Editing a minibinder against a PRORP pentacotripeptide-repeat region

The target was the pentacotripeptide-repeat region of a PRORP domain-containing protein from Pentapetalae.

Target sequence: MLMIRIVHHHQFAIPEKKLDQALEFFGFPLEAPTYNALIGAYCWSKRVEEAFKIVEEMRVNGVGPNARTYDVILHHLVRMQRTKEAYEVYQKMSCEPTVSTYEILVRMFCYVERLDMAVKVWDEMKGKGAPGHMFSRLKEALLDDGRKEKVVELAVKMDRLRKTQLLG

Starting minibinder sequence: SKEELKKKVRKLVKEARKIIKESGIDEEDKKGFLDYLDDVEKELDDEDDEDKLMEYAITIIIIIVVVQ

All structures and binding effects described here were computed, and none was measured.

The first trial was Y36R, in the binder's second helix. One would expect this variant to bind the target more weakly than the starting design. Y36 had rested against the target's I6, whereas arginine found no lasting partner, and the binder's I62 also lost touch with the target's A41 and W44. A flexible, charged chain was probably a poor substitute for a ring beside a hydrophobic residue. The starting sequence remained the working design.

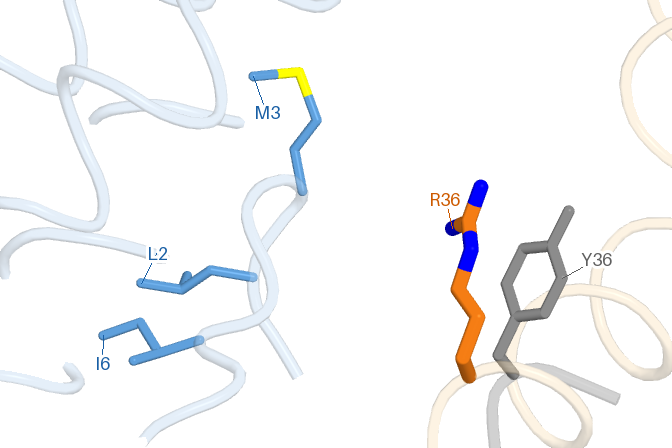
Y36R near the target's L2, M3 and I6, with the old side chain in gray, the new one in orange and target residues in blue. Only one of the repeated predictions is pictured each time, with dashes for its possible hydrogen bonds; some don't hold up in repeat predictions, and the text doesn't count them.

Next came V65A, in the third helix, and as a result much of the predicted affinity was lost. Valine had nestled against the target's P15, K18 and L19. With alanine, the binder could not be placed on the target with any confidence, so there were no new contacts to read. A lone methyl group may have been too small to fill the site. Valine stayed.

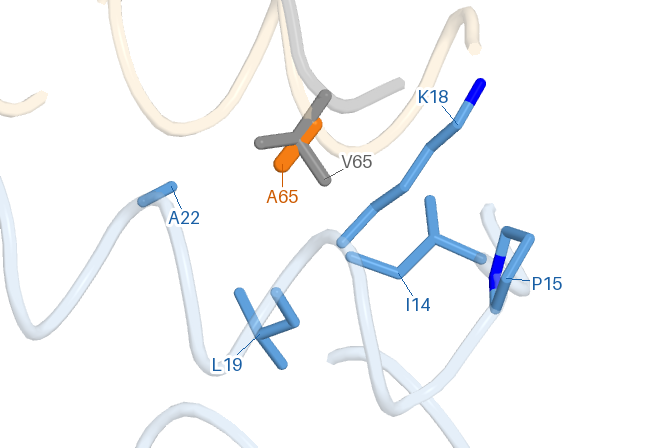
V65A with the target's I14, P15, K18, L19 and A22.

After G32I, in the second helix, the predicted affinity was higher. Glycine had only grazed the target's R5, I6 and V7, while isoleucine reached its W44 and R79. The binder settled a little differently, bringing Y36 against the target's W44, I58 against P33 and V65 against A22, although D39 lost its salt bridge to the target's R5. Isoleucine offers nonpolar surface and suits a helix better than glycine does, and either property could have helped. G32I entered the working design.

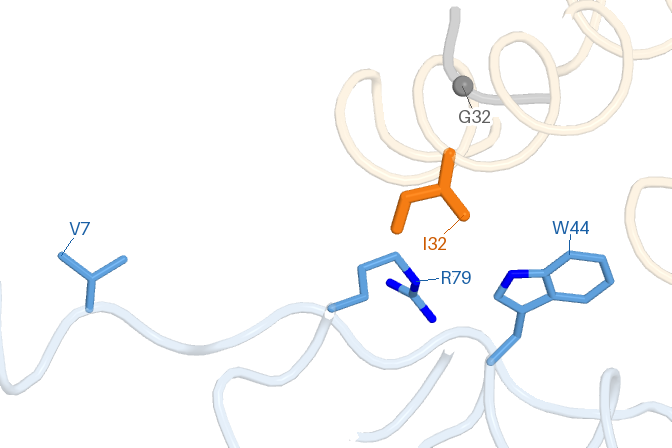
G32I with the target's V7, W44 and R79.

The K52D substitution, in the third helix, reduced the modelled affinity. Lysine had lain against the target's R68, placing like charges together, and aspartate turned this into a salt bridge. However, the binder moved, and despite a new hydrogen bond from D29 to the target's H8, both I32 and Y36 came away from the target's W44. Those losses may have outweighed the gains, a reason to judge a charge pair by its effect on the whole interface. The edit was dropped.

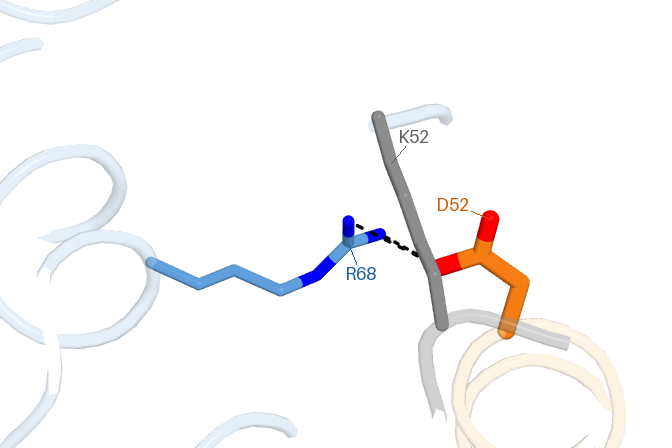
K52D with the target's R68.

One would expect I63W, farther along the third helix, to bind far more weakly than the working design. Isoleucine and tryptophan both touched the target's W44, but after the edit the binder's T59 lost that residue and V66 lost the target's P15. The bulky indole may have held the neighboring helical turns away from the surface. Isoleucine was retained.

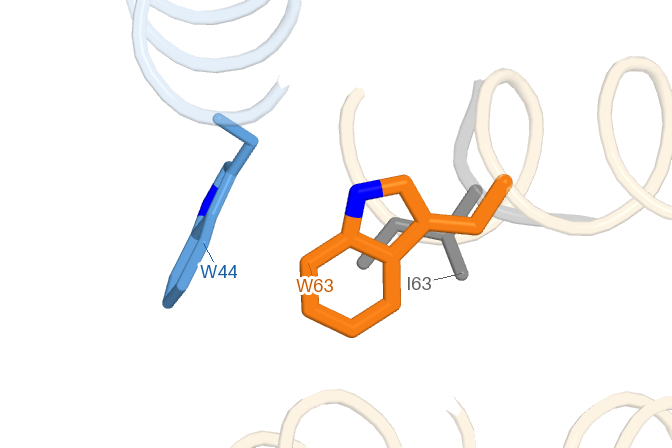
I63W with the target's W44.

As a result of F33Y, in the second helix, predicted affinity fell sharply. Phenylalanine had touched the target's F12 and W44, and tyrosine kept only W44. The binder slid, and its V66 parted from the target's F12 and P15. A buried hydroxyl generally needs a hydrogen-bonding partner, and in this arrangement it seems to have found none on the target. The working design was unchanged.

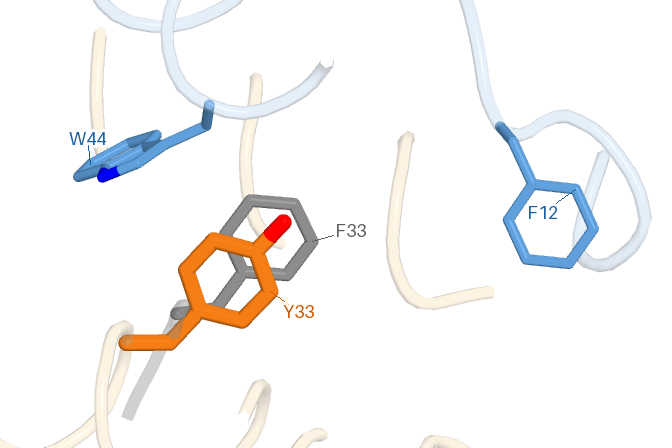
F33Y with the target's F12 and W44.

After D26A, in the loop leading into the second helix, the computed affinity was lower. Alanine touched the target's H10 just as aspartate had, so the contacts did not explain the decline. Aspartate was kept.

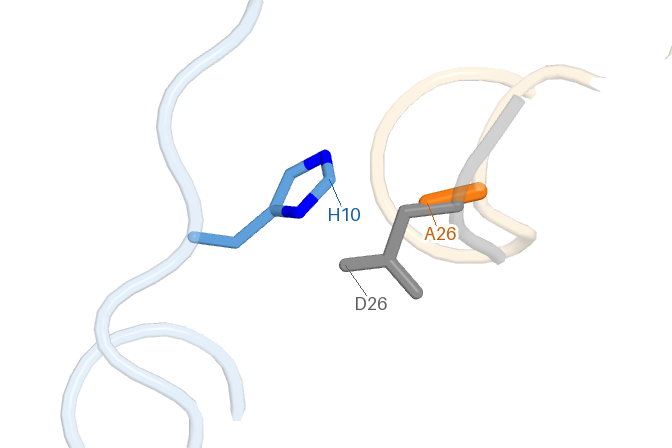
D26A with the target's H10.

The next trial combined I32Y and E55L, and the pair was roughly neutral for predicted affinity. The binder nevertheless docked in a different way. Position 32 traded the target's W44 and R79 for H9. Position 55, in the third helix, gave up the target's P33 and N36 and a salt bridge with R68, and its leucine lay among M1, M3, G40, A41 and W44. Nonpolar contacts in the new arrangement may have made up for those lost, but the effects of the two edits could not be separated. Neither was carried forward.

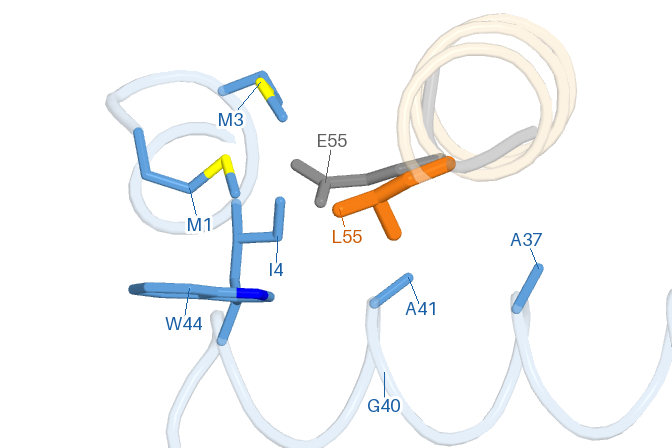
E55L with the target's M1, M3, I4, A37, G40, A41 and W44, the old binder laid onto the new pose.

One would expect I62E, in the third helix, to bind much more weakly than the working design. Isoleucine had sat against the target's L19 and A37. With glutamate the binder took up another orientation, leaving this side chain beside the target's I14 and L19. Stripping water from a carboxylate is costly, and the nonpolar site probably offered nothing in return. The edit was discarded.

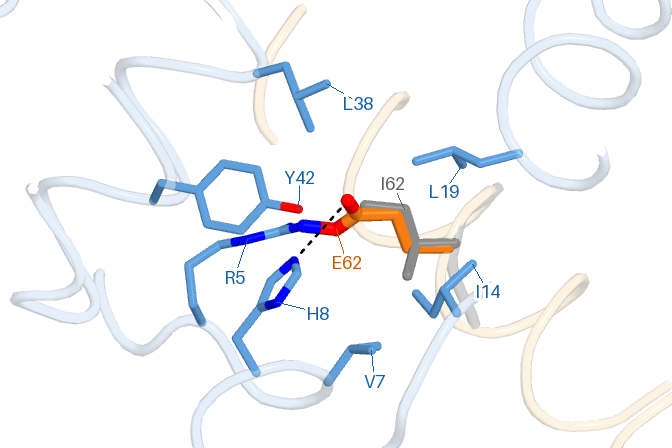
I62E with the target's R5, V7, H8, I14, L19, L38 and Y42, the old binder laid onto the new pose.

As a result of Q68E, at the binder's C-terminus, predicted affinity declined. Q68 had made a backbone hydrogen bond with the target's K18, but glutamate held no persistent contact, and the binder's V66 exchanged the target's P15 for I14. The added charge may have repositioned the end of the chain, and it yielded no salt bridge with that lysine. Glutamine remained.

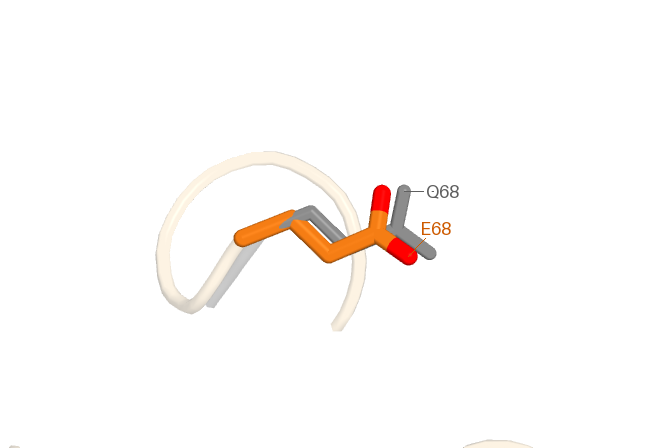
Q68E, with no target residue close enough to be drawn.

After Y36I, the modelled affinity was far lower. In the working design Y36 leaned on the target's W44, whereas the isoleucine variant bound in another arrangement, with this position beside the target's N36, A37 and R68. Since arginine had also fared worse here, hydrophobicity or size alone seemed insufficient, and the flat aromatic ring may have been what mattered. Tyrosine stayed.

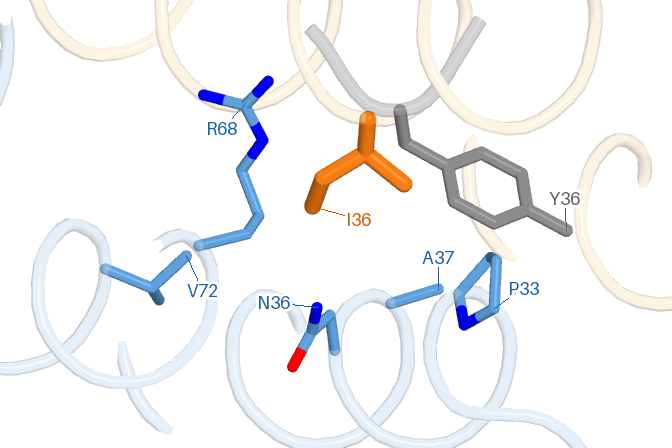
Y36I with the target's P33, N36, A37, R68 and V72, the old binder laid onto the new pose.

The I58H substitution, in the middle of the third helix, greatly reduced predicted affinity. Isoleucine had fitted among the target's F28, P33, T34 and A37, and with histidine no reliable complex emerged. A polar ring was plausibly a poor match for this largely nonpolar hollow, in both chemistry and shape. The edit was set aside.

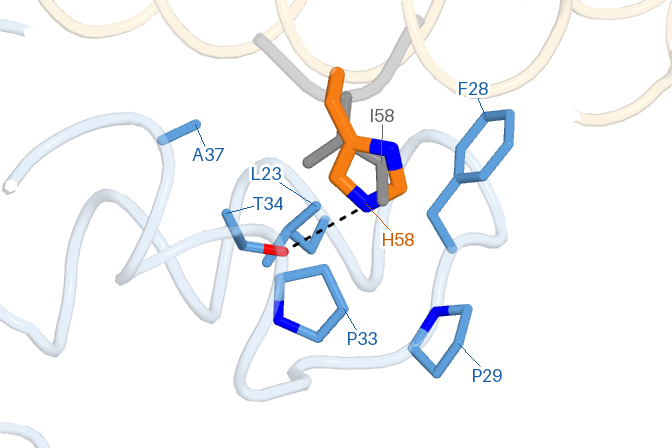
I58H with the target's L23, F28, P29, P33, T34 and A37.

One would expect I58Y, at the same position, to bind far more weakly than the working design. Again the binder's placement was too uncertain to show what replaced isoleucine's contacts. Histidine and tyrosine both have rigid rings bearing polar atoms, so together they suggested that the hollow suited a compact aliphatic side chain. I58 was kept.

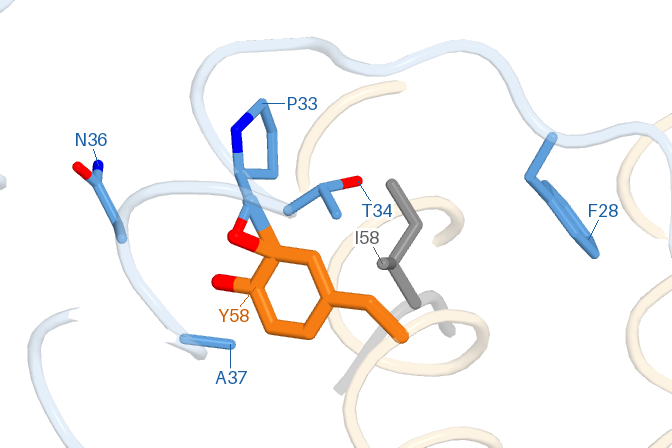
I58Y with the target's F28, P33, T34, N36 and A37.

As a result of K52R, predicted affinity was gained. Like lysine, arginine lay against the target's R68 despite their matching charges, and the only new contact was between the binder's E55 and the target's A37. Arginines can stack their flat guanidinium groups, though the contacts did not establish this as the cause. Taken with K52D, the result hinted that a long side chain here mattered more than an opposite charge. K52R joined G32I in the working design.

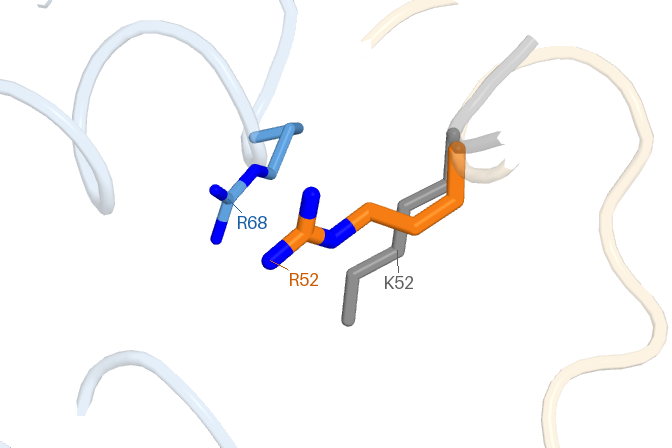
K52R with the target's R68.

After E15M and F33Y were made together, the computed affinity was higher. In the first helix, E15 had lacked a consistent target partner, while methionine reached the target's F26. The binder adjusted its position, with L5 and K8 meeting the target's F28 and K8 hydrogen bonding to the backbone of F26. At position 33, phenylalanine had by now touched only the target's W44, whereas tyrosine lay against I4, V7, H10 and W44 and hydrogen bonded to the last two. The binder's I32 and Y36 left W44.

F33Y had been strongly unfavorable earlier, so its effect apparently depended on the surrounding design, which here gave the hydroxyl partners. That design now included K52R as well as E15M, and methionine was never tested alone, so neither new edit could take the credit separately. Both were carried forward.

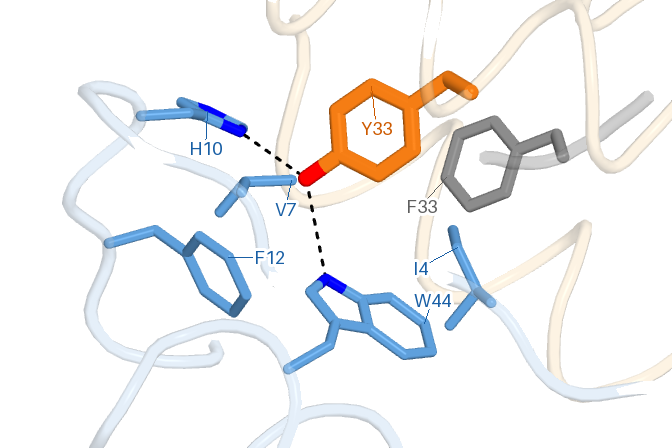
F33Y with the target's I4, V7, H10, F12 and W44.

The E55D substitution strongly reduced predicted affinity. Glutamate had touched the target's A37 while forming a salt bridge with R68. Aspartate, one methylene shorter, only brushed A37 and lost the bridge, which the binder's D51 took over as the complex rearranged. The binder's I25 and D26 also separated from the target's H10 and H9. Reach therefore seemed important in this binding arrangement, even with the charge preserved. Glutamate was retained.

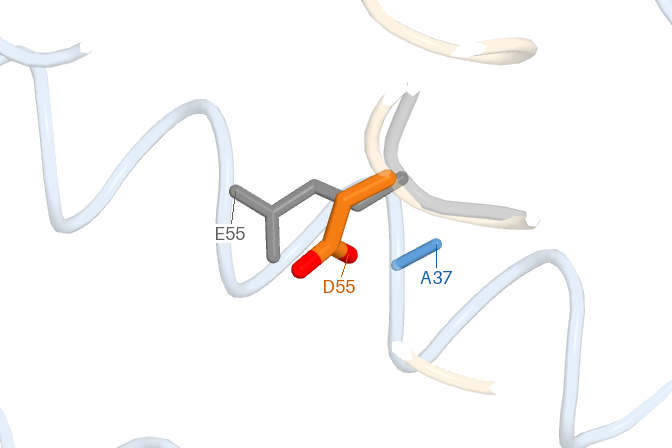
E55D with the target's A37, the old binder laid onto the new pose.

One would expect V66M, near the end of the third helix, to bind much more weakly than the working design. Valine had sat against the target's H10, F12 and I14, with a backbone hydrogen bond to H10. Methionine merely skimmed I14 and P15, and the binder's I25 and D26 again lost the target's histidines. The longer chain probably could not tuck in where the short, branched one had. The edit was not kept.

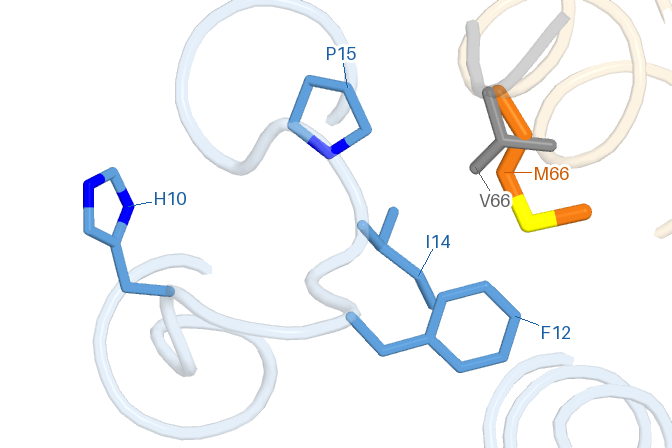
V66M with the target's H10, F12, I14 and P15.

The best design overall carried E15M, G32I, F33Y and K52R. It was predicted to bind far better than the starting design, with a confidently modelled interface.

Final sequence: SKEELKKKVRKLVKMARKIIKESGIDEEDKKIYLDYLDDVEKELDDEDDEDRLMEYAITIIIIIVVVQ

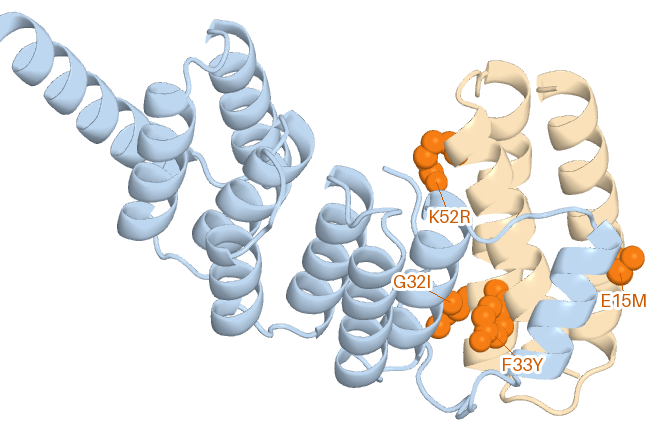
The final complex, with the target in pale blue, the binder in pale orange and the side chains that differ from the start as orange spheres.

For this target, the predictions favor a third helix with closely fitted aliphatic side chains. The binder's I58 suits the hollow by the target's F28, T34 and A37, and I62 suits the patch by L19 and A37. I63 meets the target's W44, V65 meets P15 and K18, and V66 meets H10, F12 and I14. The changes to avoid are polar rings at 58, a negative charge at 62, extra bulk at 63 or 66, and a smaller side chain at 65.

In the second helix, the predictions favor isoleucine over glycine at 32 and an aromatic ring at 36, beside the target's N-terminal loop. Tyrosine at 33 is favored only in a setting where it can hydrogen bond to the target's H10 and W44, as it did when accompanied by M15 against the target's F26. Near the target's R68, they favor arginine at 52 and glutamate at 55, with aspartate best avoided at both. They also favor keeping the binder's D26 and Q68.